Client: My target is a bacterial DUF86 domain-containing protein: MPFDRTSGHLQDILAQITLAEEFLGELAPEEFAADILRLYAVVRCLEIISEASRRLDENLKSRHPEIDWRAVAGAGNVYRHSYERVLAKEIWKTVKLALPTLRTAVMSEPSS

My starting design is a 64-residue minibinder: SQEERNKIFKEFAKYIDNKDKEGFLKAVEKYKKYKDELKPLFELIGKILQVFDPELYEEFKKAL

Predicted starting complex, target first:
């Protein structure tokens, strides 16, 4: 029964990073802010990433000090009701600047 | 236009966020006659549902 708890969470994070990047596409921050559907989709990806990150083993997190795990865990709550334009630039920056580093960290783990 | 698509999507997003299946399907029926014009919107809604609410995705496909 308790297969792959960490592995499942890592795979969820990887899948949602990829989806967030796909939903964002090549939109500039202003274009992203104007496209509420894509903004909504990216926010939902970030919520799933946040939830999965909270379930990761603390030893795993300690191996990746380059990741601000508190920020990752809280991002979903901050953006939950913010698929409106007011936070779109911060969400854009999260996808473009933070998620690649998180992807690298997750991919370095054996069970990913 | 993007603004028109945003307005239509805000209606759908409300139902998706509130888990209002009945409201969602009524909105699909309301806009169904424009599905060729709204094809990119419906495709993105479908992709969102396929990932985030697969049960509603199946109902969405049936309604179209």
């Amino acid at each position: 029964m308790p297969f792959d708890r960490t592995s499942g969470h890592l795979q969820d994070i990887l899948a949602q990073i990829t989806l967030a990047e796909e939903f964002l596409g090549e939109l500039a921050p202003e274009e992203f802010a104007a496209d509420i559907l894509r903004l909504y989709a990216v926010v939902r990806c970030l919520e799933i990433i946040s939830e999965a990150s909270r379930r990761l083993d603390e030893n795993l997190k300690s191996r990746h000090p380059e990741i601000d795990w508190r920020a990752v865990a809280g991002a979903g709550n901050v953006y939950r009701h913010s698929y409106e334009r007011v936070l779109a630039k911060e969400i854009w920056k999260t996808v473009k600047l933070a998620l690649p580093t998180l992807r690298t960290a997750v991919m370095s783990e054996p069970s990913s | 236009s993007q603004e028109e698509r945003n307005k239509i999507f805000k209606e759908f997003a409300k139902y998706i966020d509130n888990k209002d299946k009945e409201g969602f399907l009524k909105a699909v029926e309301k806009y169904k006659k424009y599905k060729d014009e709204l094809k990119p919107l419906f495709e993105l809604i479908g992709k969102i549902l396929q990932v985030f609410d697969p049960e509603l995705y199946e109902e969405f496909k049936k309604a179209l």

Where do they meet?

Consultant: At a mostly helical site, where the target's Leu19, Phe23, Ile36, Leu37 and Tyr40 offer hydrophobic surface beside its charged Asp35, Arg38 and Arg44. The binder covers it with helices 1 and 3. Every structure and outcome here is a computed prediction, not a lab measurement.

Client: Would you expect N6Y with L44K to help the binder engage?

Consultant: No, they should hinder engagement. Binder Asn6 hydrogen-bonds to the backbone of target Ala34 and Ile36, while binder Leu44 rests against target Leu37. The variant has no reliable pose, so disruption of either contact is only an inference.

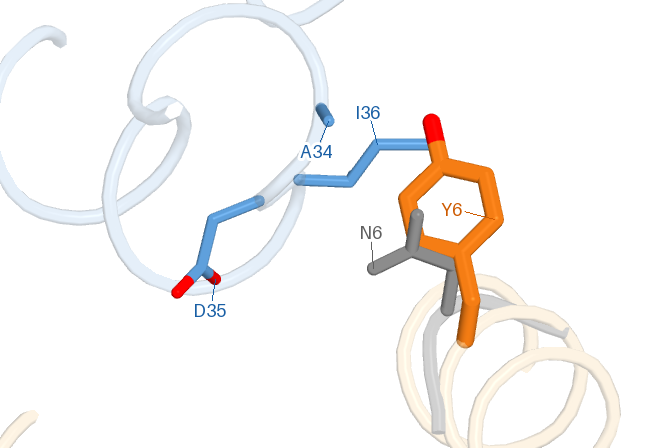
N6Y overlaid on the earlier pose, with the old side chain gray, the new one orange, and target Ala34, Asp35 and Ile36 blue. The close-ups each come from a single predicted structure, whose polar contacts are dashed; the text counts only contacts that most of the models share.

Client: Is binding diminished in the D17Q variant?

Consultant: Yes, predicted binding is diminished. Binder Asp17, on helix 1, hydrogen-bonds to target Tyr40 and Tyr83 and forms a salt bridge with target Arg44. Glutamine's lack of charge may explain the loss, though the variant's placement is uncertain.

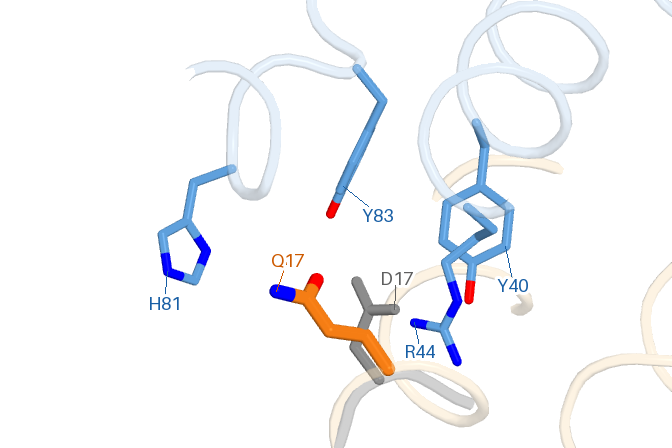
D17Q overlaid on the earlier pose, near target Tyr40, Arg44 and Tyr83.

Client: I only have budget for improvements. Does A13T with F52Y qualify?

Consultant: It doesn't; predicted binding goes down. Binder Ala13 lies against target Tyr40, and binder Phe52 against target Arg44 and Ile48. Both mutations add bulk and a hydroxyl, which may fit poorly, but no dependable pose shows this.

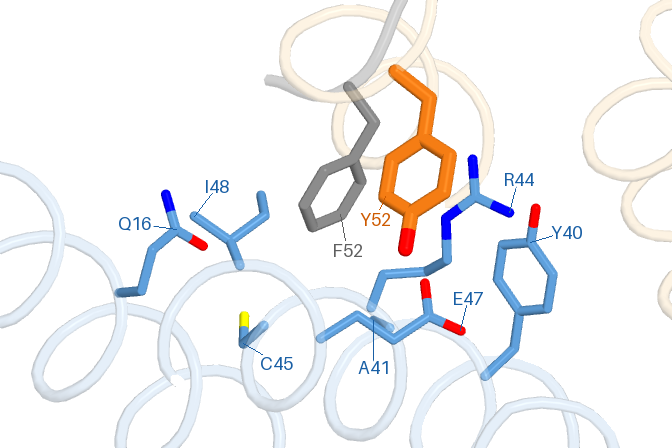
F52Y overlaid on the earlier pose, near target Arg44 and Ile48.

Client: Should Q2W, F9L and V51L together help?

Consultant: No, they should hinder binding. Binder Phe9 spans target Ile36, Leu37 and Tyr40, while binder Gln2 and Val51 meet target Asp35 and Leu19, respectively. Leucine might cover less than the aromatic ring, but the pose is unresolved and no mutation is isolated.

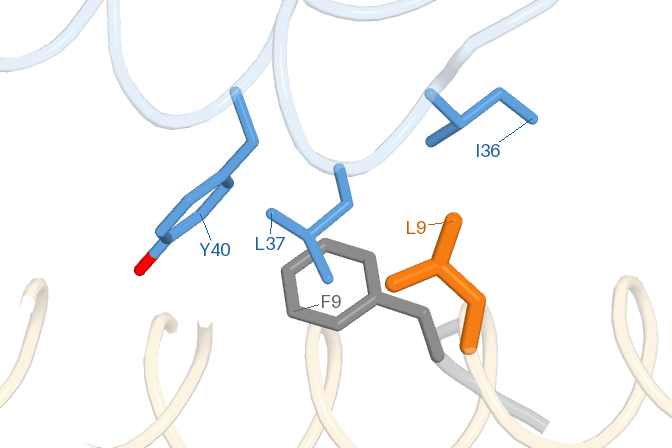
F9L overlaid on the earlier pose, near target Ile36, Leu37 and Tyr40.

Client: Does K47N diminish binding?

Consultant: Yes, in the prediction. Binder Lys47, on helix 3, leans on target Phe23, probably through its long hydrocarbon stem. Shorter asparagine may not reach, although the variant cannot be placed reliably.

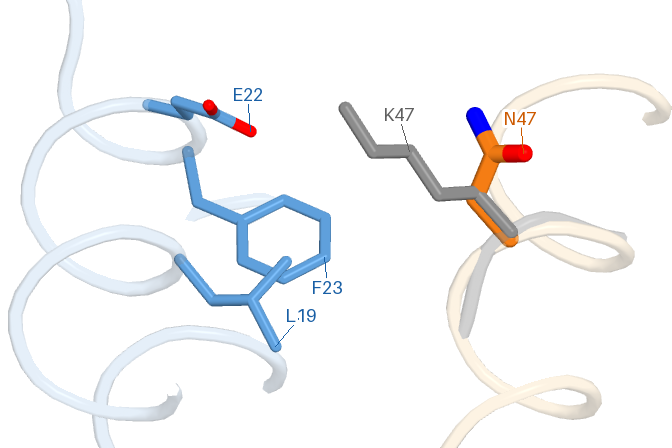
K47N overlaid on the earlier pose, near target Phe23.

Client: Do L41T, I45Y and K47F together earn a place in my budget?

Consultant: They don't; expected binding falls. Binder Leu41 and Ile45 only graze target Leu37, and binder Lys47 meets target Phe23. With no trustworthy new pose, the contacts leave this unexplained. The starting sequence remains the working design.

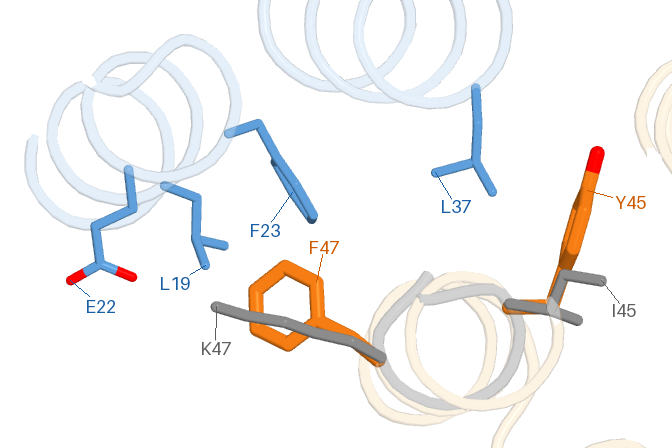
K47F and I45Y overlaid on the earlier pose, near target Phe23 and Leu37.

Client: Would K39P with P40E help engagement?

Consultant: Yes, they should help. Neither helix 3 position has a steady target contact beforehand. Now binder Glu40 forms a salt bridge with target Arg38, and binder Gln2 gains contact with target Ala34. Binder Pro39 has no steady partner, but moving the proline could reshape the helix, so the charge pair cannot take sole credit. Both mutations enter the working design.

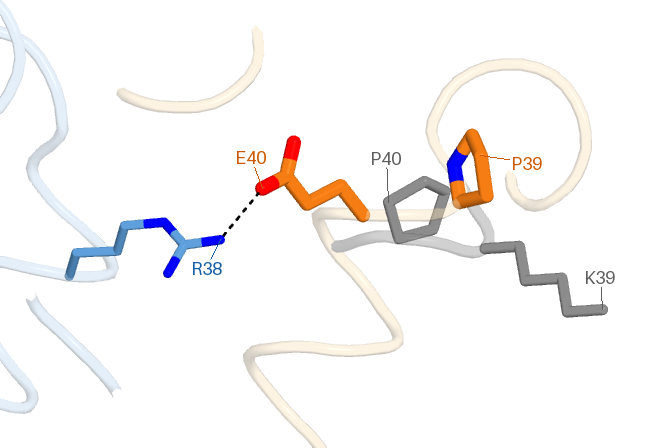
P40E and K39P with target Arg38.

Client: Is binding diminished with V51N?

Consultant: No; predicted binding is greatly enhanced. Like valine, binder Asn51 sits against target Leu19, but now neighboring binder Phe52 reaches that leucine too. Removing valine's branch near the backbone may let the ring settle in. The working design takes V51N.

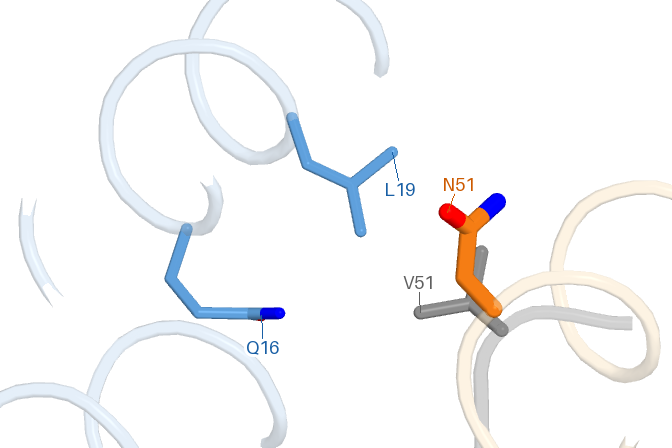
V51N with target Gln16 and Leu19.

Client: Does Q2E with L44K qualify for funding?

Consultant: It doesn't; modelled binding goes down. Binder position 2 loses target Asp35 and only brushes target Ala34. Binder Lys44 keeps the contact with target Leu37 and pairs with target Asp35, but lies near the positive target Arg38. The binder also loses Glu40's salt bridge and one Asn6 hydrogen bond. Repulsion may outweigh the new pairing, though either mutation could contribute.

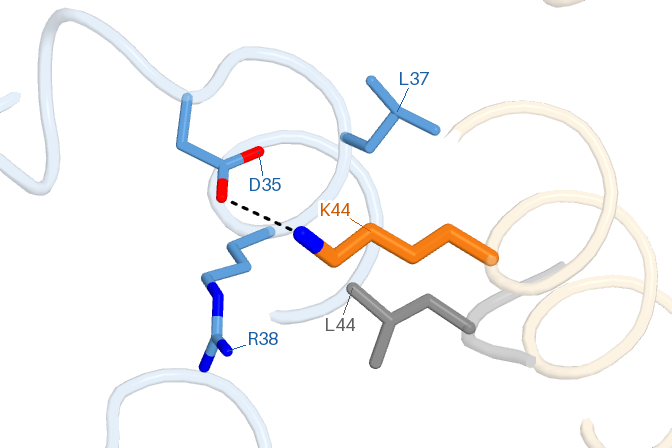
L44K with target Asp35, Leu37 and Arg38.

Client: Would you expect K10L, A13V and D17R to help?

Consultant: No, they should hinder engagement severely. Binder Lys10 rests on target Ile36, and binder Ala13 and Asp17 on target Tyr40. Arginine would turn attraction to target Arg44 into repulsion, and valine might crowd the tyrosine. Without a credible pose, both remain guesses.

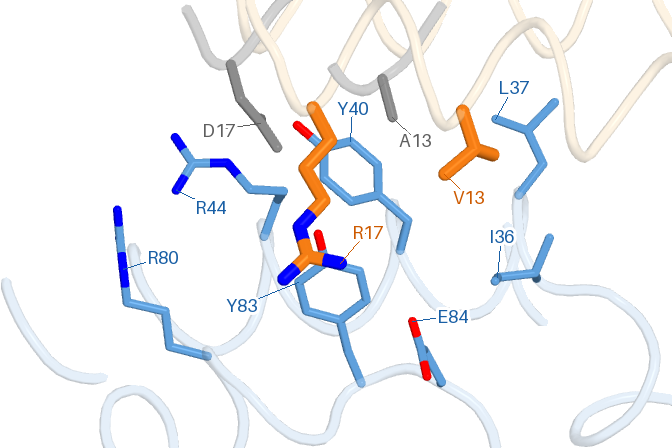
D17R and A13V with target Tyr40 and Arg44.

Client: Does F9L alone diminish binding?

Consultant: Yes, computed binding drops. Binder Leu9 keeps target Leu37 and gains target Asp35, but gives up target Ile36 and Tyr40. Despite new packing elsewhere, binder Asn6 loses both hydrogen bonds to the target backbone. The ring seems to hold helix 1 in position.

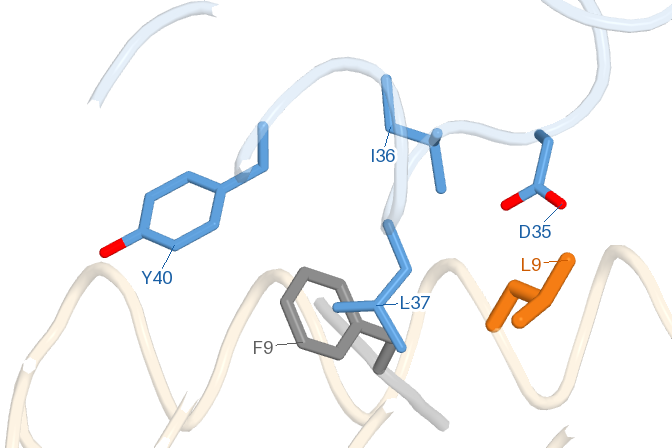
F9L with target Asp35, Ile36, Leu37 and Tyr40.

Client: Are R5S, I45L and E55D together worth my budget?

Consultant: They are; predicted binding goes up. Binder Arg5 pairs with target Asp35 but sits near target Arg38; serine sheds both interactions and just grazes target Leu37. Binder Leu45 and Asp55 make no steady target contact, while binder Phe52 gains target Phe23 and Ala41. Less repulsion or better packing could be responsible. All three join the working design.

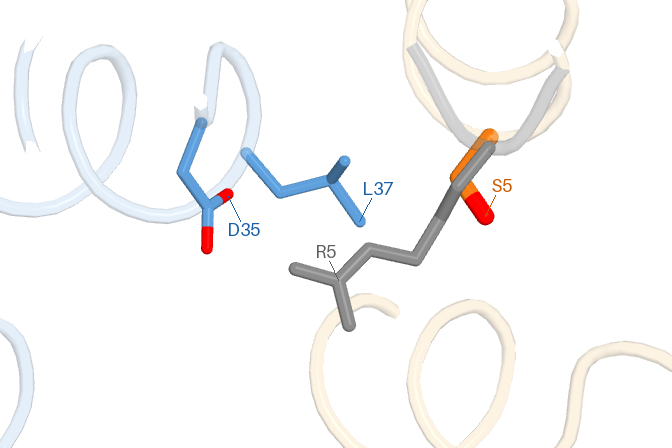
R5S with target Asp35 and Leu37.

Client: Should Q2Y, D17I and I48Y aid engagement?

Consultant: No, they should hinder it greatly. Binder Ile48 nestles among target Phe23, Tyr40 and Ala41, where tyrosine may be too large. Isoleucine cannot keep binder Asp17's hydrogen bond to target Tyr40, and binder Gln2's contact with target Asp35 may change too. No convincing pose emerges to separate these effects.

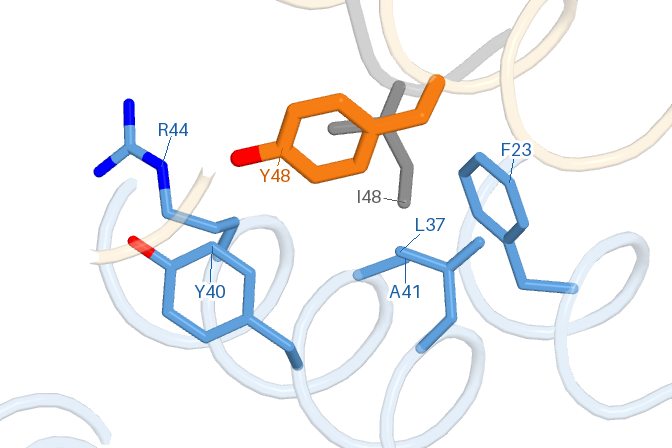
I48Y with target Phe23, Tyr40 and Ala41.

Client: Is binding diminished by L41V with N51V?

Consultant: Yes, as modelled. Shortening binder Leu41 leaves little contact with target Leu37. Binder Val51 still meets target Leu19, but binder Phe52 no longer does. That mirrors the V51N round, although both mutations may matter here.

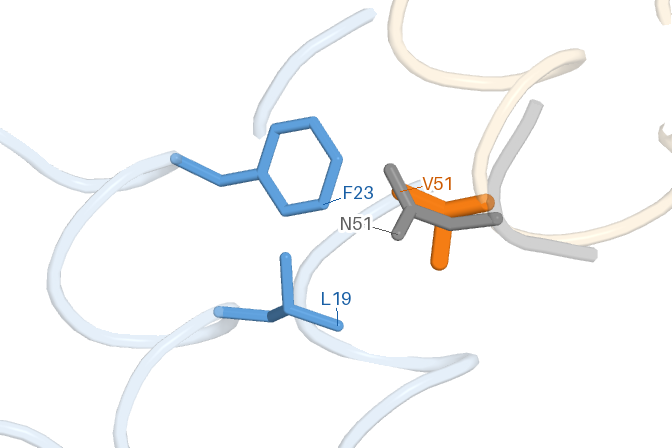
N51V with target Leu19 and Phe23.

Client: Do Q2V, D17V and N51V make the budget?

Consultant: They don't; predicted binding falls sharply. The pose shifts: binder Val17 lies on target Ile36, Leu37 and Tyr40, binder Val51 moves to target Phe23, Arg44 and Cys45, and binder Val2 has no steady partner. The hydrogen bonds from binder positions 6 and 17 disappear, suggesting that hydrophobic contact substitutes poorly for these directional anchors.

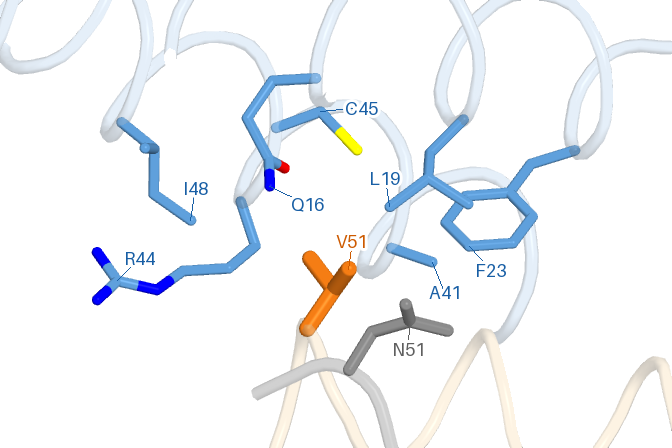
N51V with target Leu19, Phe23, Arg44 and Cys45.

Client: Would K10W with F52Y help?

Consultant: No, they should hinder binding severely. Binder Lys10 touches target Ile36, and binder Phe52 is surrounded by target Leu19, Phe23, Ala41, Arg44, Cys45 and Ile48. Burying a hydroxyl there could be costly, as could tryptophan's bulk at position 10, but the new arrangement is uncertain.

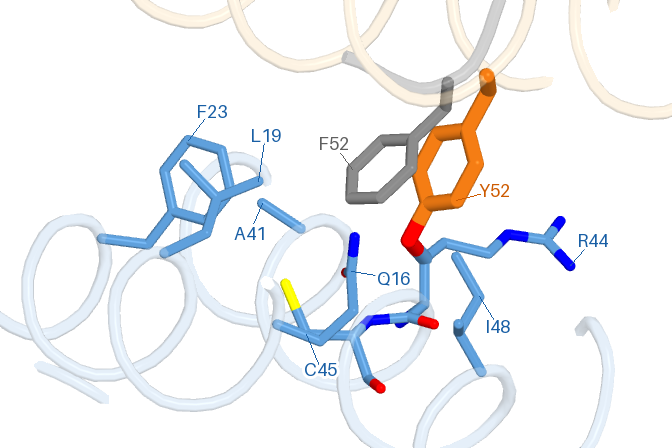
F52Y with target Leu19, Phe23, Ala41, Arg44, Cys45 and Ile48.

Client: Which design comes out best?

Consultant: The one carrying R5S, K39P, P40E, I45L, V51N and E55D. It has a confidently modelled interface and is predicted to bind far better than the start: SQEESNKIFKEFAKYIDNKDKEGFLKAVEKYKKYKDELPELFELLGKILQNFDPDLYEEFKKAL

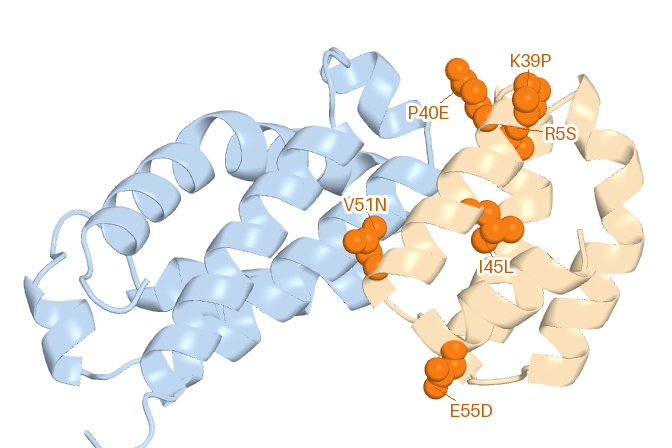
The final complex, with the target pale blue, the binder pale orange and the mutated side chains as orange spheres.

Client: What does this target want from a binder?

Consultant: On binder helix 1, the predictions favor aromatic Phe9 across target Ile36, Leu37 and Tyr40, flanked by polar anchors: Asn6 for the target backbone and Asp17 for target Tyr40. Asp17 keeps that hydrogen bond in the final model, though not its salt bridge. Small Ala13 also seems suitable.

On helix 3, they favor hydrophobic Leu41, Leu44 and Ile48 over the target's Leu37 and Phe23 patch, long Lys47 against target Phe23, and Asn51 beside a well-enclosed Phe52. Binder Pro39 with Glu40 is favored as a pair.

They lean against shrinking binder Phe9 or Lys47 and against replacing Asp17. More tentatively, since those mutations come in groups, they disfavor tyrosine at binder positions 48 and 52, and positive charge near target Arg38.